Biochemist: The target is a carrier domain-containing protein from Rhodococcus: MQRSQFDSVLAALAPESVVAPDRPFSQSSIDSLGVVNILVAIEDAFGVEFDEQSLTAGMALSPDVLFDTVSNLAAA

The starting design is a 76-residue minibinder: PSDEEIIELVEEIREIVNAIANTILKPLVDLRESPDAGPEEKEEIRRLMYGVISIMRSILRALRDIVDAVRSGRLN

Predicted complex (target, then binder):
Amino acid sequence: MQRSQFDSVLAALAPESVVAPDRPFSQSSIDSLGVVNILVAIEDAFGVEFDEQSLTAGMALSPDVLFDTVSNLAAA
Amino acid sequence: PSDEEIIELVEEIREIVNAIANTILKPLVDLRESPDAGPEEKEEIRRLMYGVISIMRSILRALRDIVDAVRSGRLN
């Protein structure tokens, strides 16, 4: 999966997070539903399904970690 | 009801889901991050959060499907 494709989707949902890709979502103004919305939208855009640990850790994830997780789930 | 009325109702439902989710998830995140939360308590909180997030995922996907069906003309 290309990082630019991931960044494009993320920028539509949380543009301030794209400019700080190593920053956890918990250090942004994004609330719990905002993070869940991001994760669900990523699932739909890339055809993946996050496990329980990823979904519940959402606030602690960063865009970099999320990209790695999605890339691993989407591997053919 | 008209297509516009259905889409407006869907958006109202999304707002209600958001409010309920924040009411439930935010305190659960706070409890998980509490210094008083031991490993067993953190695991119980994680399971509760996953249950809430799974319901939210299902609702958000259903709402999106309704809007898609309205816009594609599959609803009267």
């Amino acid at each position: 999966m290309q990082r630019s494709q991931f960044d494009s989707v993320l920028a539509a949902l949380a543009p301030e997070s794209v400019v700080a890709p190593d920053r956890p979502f918990s250090q942004s103004s994004i609330d719990s539903l905002g993070v869940v919305n991001i994760l669900v939208a990523i699932e739909d855009a890339f055809g993946v399904e996050f496990d329980e640990q990823s979904l519940t850790a959402g606030m602690a994830l960063s865009p970099d970690v999320l990209f790695d997780t999605v890339s691993n789930l989407a591997a053919a | 009801p008209s297509d516009e009325e259905i889409i407006e109702l869907v958006e109202e439902i999304r707002e209600i889901v958001n409010a309920i989710a924040n009411t439930i998830l935010k305190p659960l995140v706070d409890l998980r991050e509490s210094p008083d939360a031991g490993p067993e308590e953190k695991e119980e909180i994680r399971r509760l959060m996953y249950g809430v997030i799974s319901i939210m995922r299902s609702i958000l996907r259903a709402l999106r499907d309704i809007v898609d069906a309205v816009r594609s003309g599959r609803l009267n």

Where do they meet?

Structural biologist: The structures and binding effects are computed, so they are plausible estimates at best, not measurements. The site is mostly helical. From the binder's second helix, Met49, Tyr50 and Ile53 cover a patch formed by target Val36, Glu52, Leu55 and Thr56. Farther along, binder Arg57, Arg61 and Arg64 form salt bridges with the target's acidic Glu43, Asp44 and Glu49.

Biochemist: What happens with Asn18Trp and Ile53Leu in the binder?

Structural biologist: The predicted effect is negative, so the start remains the running best. Asn18, on the first helix, has no steady contact, while Ile53 rests against target Val36 and Leu55. The variant cannot be placed reliably, leaving the cause unclear.

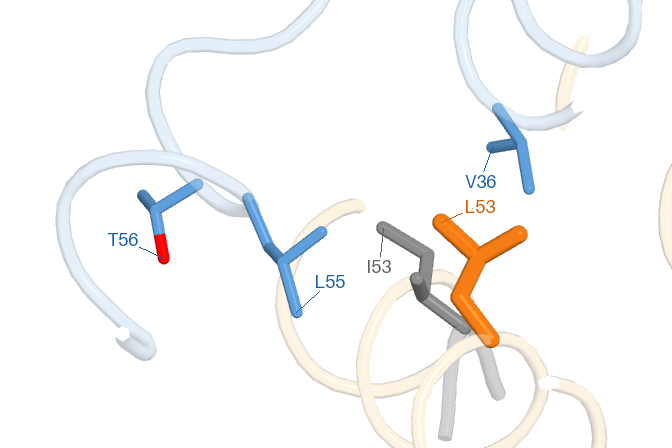
Ile53Leu beside target Val36, Leu55 and Thr56, with the old side chain gray, the new one orange and target residues blue. The close-ups each come from a single predicted structure, whose polar contacts are dashed; a bond that most other predictions lack is treated as absent in the text.

Biochemist: And Asn18Arg with Lys26Gln?

Structural biologist: Here the predicted effect is positive, and both mutations carry forward. Two idle first-helix positions now engage: Arg18 forms a salt bridge with target Asp31 and lies against Leu33, while Gln26 hydrogen-bonds to target Ser32. Arginine plausibly suits this spot by offering a charged tip on a hydrocarbon stem, though either mutation could supply the gain. Binder Val17 and Ala21 also settle onto target Leu33.

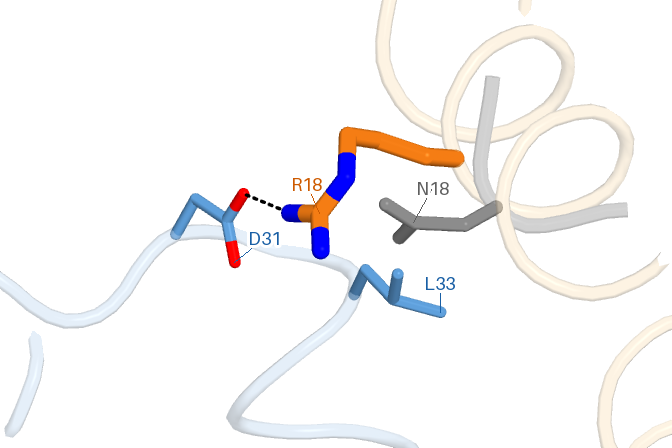
Asn18Arg with target Asp31 and Leu33.

Biochemist: How about Leu25Phe and Tyr50Ile?

Structural biologist: The pair has a negative predicted effect. Position 25, on the first helix, only grazes the target either way. Tyr50 lies against target Glu52 and Leu55, whereas the shorter isoleucine trades Leu55 for Thr56. Binder Arg32 also loses its hydrogen bond to the target's Thr56 backbone, so the cost may be spread out.

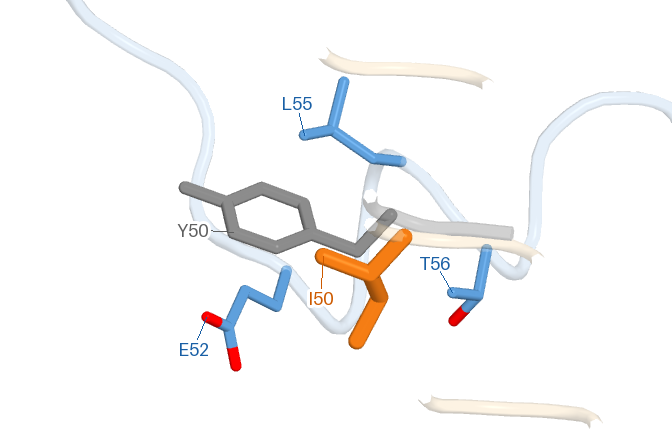
Tyr50Ile with target Glu52, Leu55 and Thr56.

Biochemist: What does Leu60His do?

Structural biologist: Its predicted effect is strongly negative. Leu60, on the second helix, sits against target Leu33 and Asn37, and with histidine no dependable binding arrangement emerges. A rigid, polar ring is probably a poor substitute for leucine against this partly hydrophobic surface.

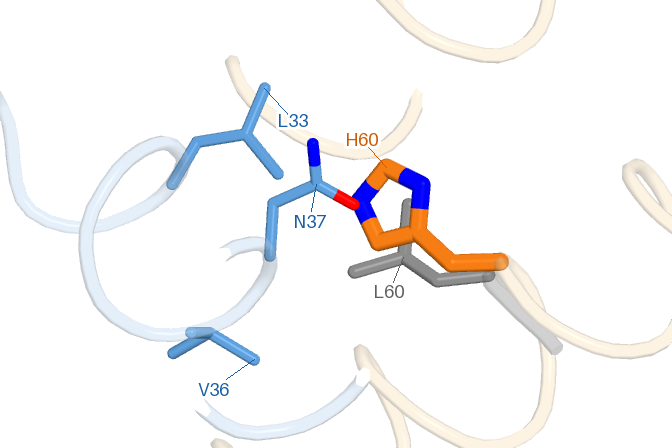
Leu60His, overlaid on the earlier pose, with target Leu33, Val36 and Asn37.

Biochemist: And Arg18Leu with Ala21His?

Structural biologist: The predicted effect is strongly negative, and the binder's placement becomes uncertain. Leucine cannot replace the salt bridge to target Asp31, and histidine may be too bulky where Ala21 meets target Leu33. Either could be responsible.

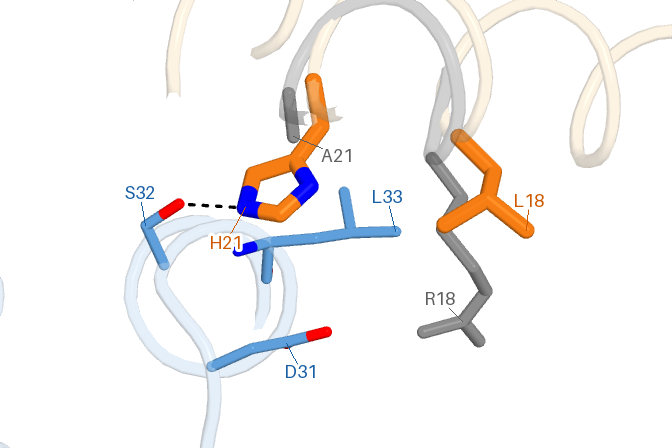
Ala21His and Arg18Leu with target Asp31, Ser32 and Leu33.

Biochemist: What about Arg18Ile with Gln26Thr?

Structural biologist: Again there is a large negative predicted effect, with no trustworthy pose. Isoleucine has no charge to offer target Asp31, and threonine may be too short to reach target Ser32, so both polar links are at risk.

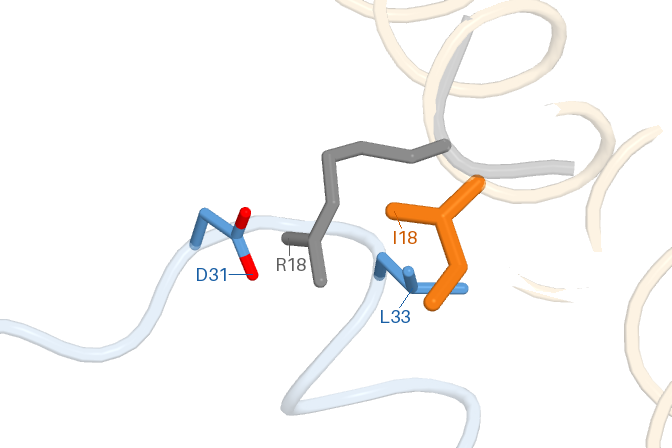
Arg18Ile, overlaid on the earlier pose, with target Asp31 and Leu33.

Biochemist: How do Val17Ala and Met56Leu fare?

Structural biologist: Their predicted effect is strongly positive, making this variant the running best. Position 17 still touches target Leu33, and position 56, on the second helix, still meets target Leu33 and Val36. Binder Ala21 gains contact with target Ser32. Perhaps the smaller alanine permits a closer fit while leucine gives a less flexible surface than methionine, but their contributions cannot be separated.

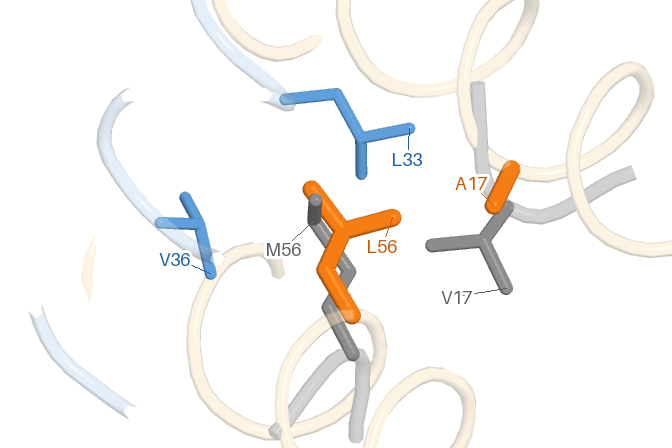
Met56Leu and Val17Ala with target Leu33 and Val36.

Biochemist: And Leu48Arg with Asn76Gln?

Structural biologist: The predicted effect is about neutral, and neither is kept. Position 48 on the second helix and position 76 at the binder's tail make no lasting target contact before or after.

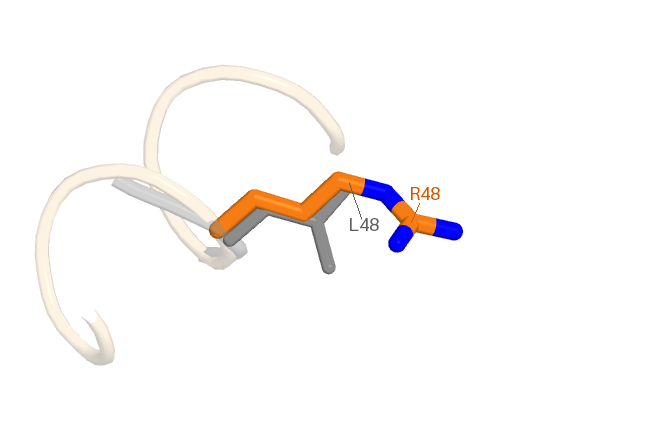
Leu48Arg, with no target residue near enough to draw.

Biochemist: What comes of Gln26Glu and Leu56Gln?

Structural biologist: A negative predicted effect. Glu26 preserves the hydrogen bond to target Ser32, but Gln56 only brushes target Leu33 and Val36, and binder Arg46 loses a salt bridge to target Glu52. A polar amide facing hydrophobic side chains is a likely cost, though the new charge may also matter.

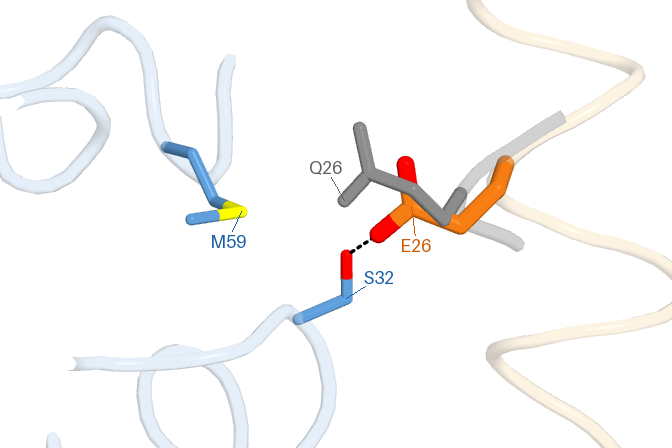
Gln26Glu with target Ser32 and Met59.

Biochemist: What about Ser54Leu?

Structural biologist: The predicted effect is positive, and Leu54 joins the running best. Serine at this second-helix position has no steady partner, while leucine lightly touches target Leu55, and binder Arg46 gains contact with target Gln53. These small changes explain little; leucine's greater preference for helices may contribute.

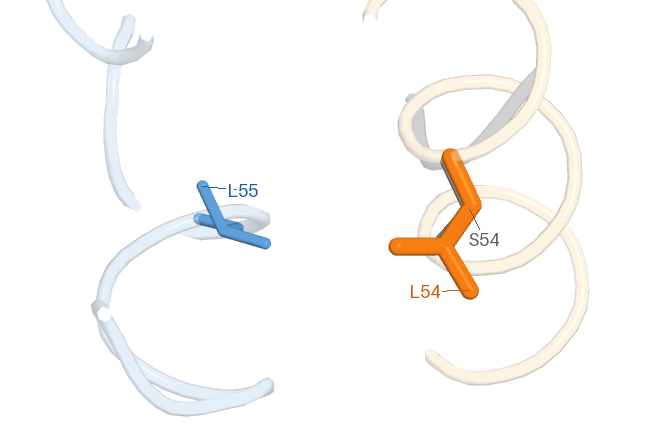
Ser54Leu with target Leu55.

Biochemist: And Ala21Ile?

Structural biologist: That mutation alone has a strongly negative predicted effect. Isoleucine still meets target Ser32 and Leu33, but binder Ala17 loses its contact with Leu33, and binder Gln26 its hydrogen bond to Ser32. The extra bulk seems to hold its neighbors away from the target.

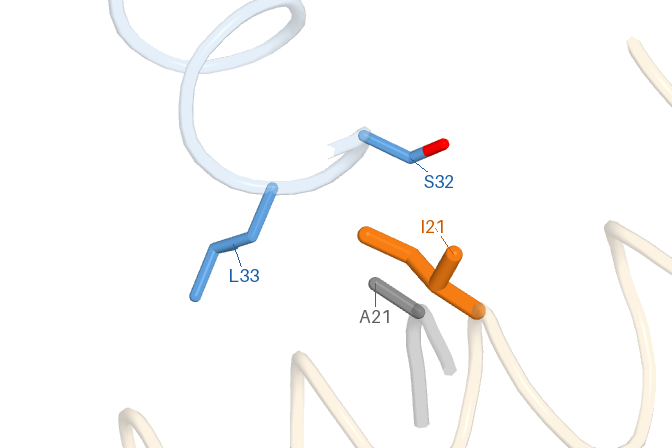
Ala21Ile with target Ser32 and Leu33.

Biochemist: What do Arg18Glu and Arg32Asp do?

Structural biologist: The predicted effect is strongly negative. Glu18 still lies against target Leu33 but puts a negative charge beside Asp31, presumably turning attraction into repulsion. Asp32, on the first helix, loses arginine's faint contact with target Thr56. New contacts with target Met59 and Ser26 do not compensate.

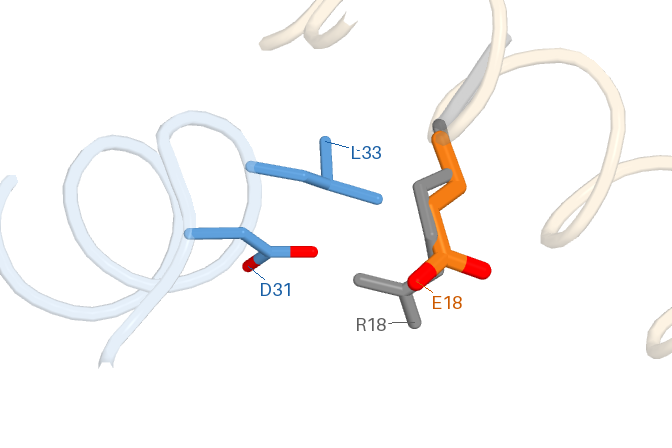
Arg18Glu with target Asp31 and Leu33.

Biochemist: How about Leu25Ala with Tyr50Phe?

Structural biologist: Together they have a large negative predicted effect. Ala25 gives up light contact with target Ser32 and Val36, Phe50 keeps target Glu52 and Leu55, and binder Arg46 leaves target Gln53. The contacts do not explain so large a drop.

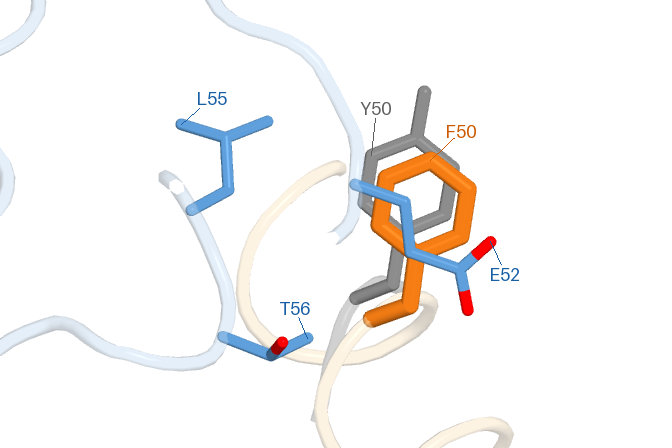
Tyr50Phe with target Glu52, Leu55 and Thr56.

Biochemist: And Ala17Val with Arg18Glu?

Structural biologist: The predicted effect is sharply negative. Val17 still touches target Leu33, but Glu18 loses the bridge to target Asp31 and scarcely reaches Leu33. Binder Ala21, Leu56 and Leu60 each lose a contact too, suggesting that added bulk and reversed charge between them unsettle the patch.

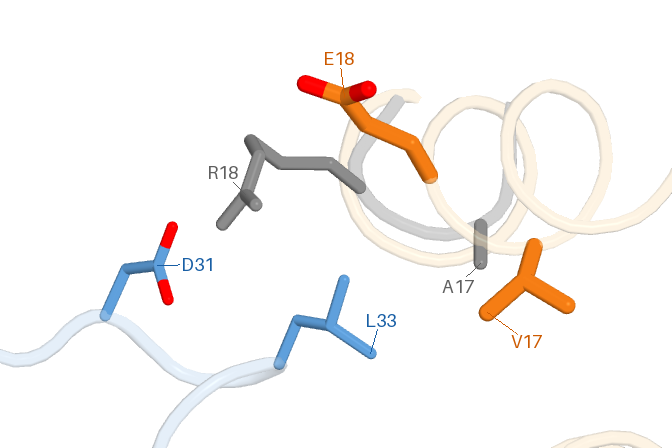
Arg18Glu and Ala17Val with target Asp31 and Leu33.

Biochemist: What happens with Gln26Asn and Ile53Gly?

Structural biologist: This variant's predicted effect is strongly negative. Asn26 retains the hydrogen bond to target Ser32. Ile53 covers target Val36, Leu55 and Thr56, whereas glycine only skims the first two. Glycine removes hydrophobic surface and tends to destabilize helices, making it the likelier culprit, although it is not tested alone.

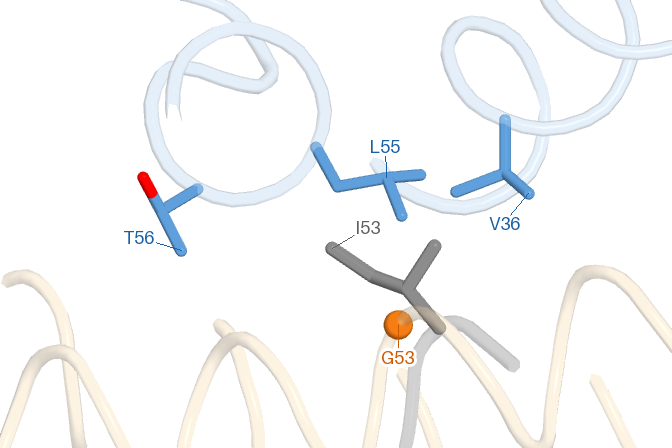
Ile53Gly with target Val36, Leu55 and Thr56.

Biochemist: And Arg18Asn with Tyr50Phe?

Structural biologist: The predicted effect is again strongly negative. Asn18 keeps contact with target Leu33 but forfeits the Asp31 salt bridge, a plausible cost. Phe50 retains tyrosine's partners, yet both variants containing it fare badly, so the missing hydroxyl may matter too.

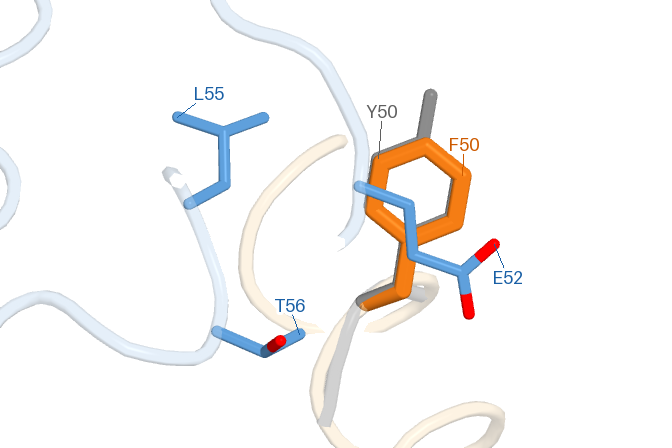
Tyr50Phe beside target Glu52, Leu55 and Thr56.

Biochemist: What does Ala19Gly do?

Structural biologist: Its predicted effect is essentially nil, and it is not kept. Neither residue at this first-helix position steadily contacts the target.

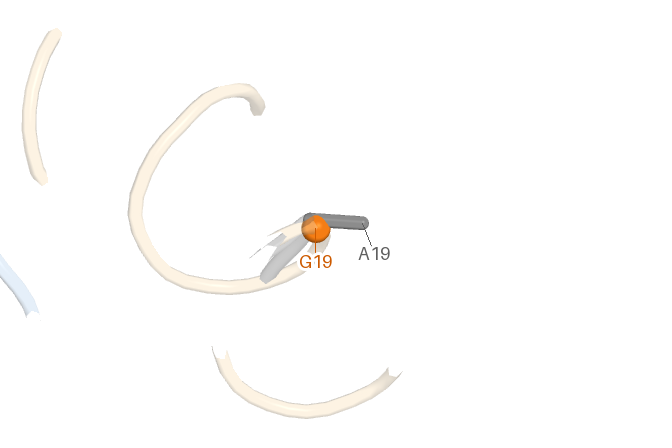
Ala19Gly, with no target residue near enough to draw.

Biochemist: Which design is best overall?

Structural biologist: The one carrying Val17Ala, Asn18Arg, Lys26Gln, Ser54Leu and Met56Leu, which has a confidently modelled interface and is predicted to be far better than the start: PSDEEIIELVEEIREIARAIANTILQPLVDLRESPDAGPEEKEEIRRLMYGVILILRSILRALRDIVDAVRSGRLN

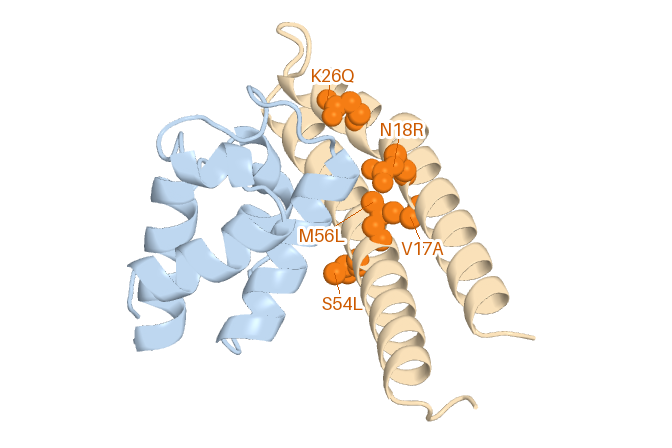
The final complex, with the target pale blue, the binder pale orange and the mutated side chains as orange spheres.

Biochemist: So what does this target want from a binder?

Structural biologist: On the binder's first helix, the predictions favor small alanines at 17 and 21 against target Leu33, arginine at 18 for target Asp31, and a hydrogen-bonding glutamine at 26 for target Ser32. On the second, they favor hydrophobic Met49, Ile53, Leu56 and Leu60 over target Leu33, Val36, Leu55 and Thr56, with binder Tyr50 and Leu54 alongside. Binder Arg46, Arg57 and Arg61 supply positive charge for target Glu52, Glu43 and Asp44.

They most clearly disfavor bulk at 21 and histidine at 60. Paired mutations also argue, less directly, against losing the positive charge at 18, putting glycine at 53, making 56 polar, or replacing Leu25 or Tyr50.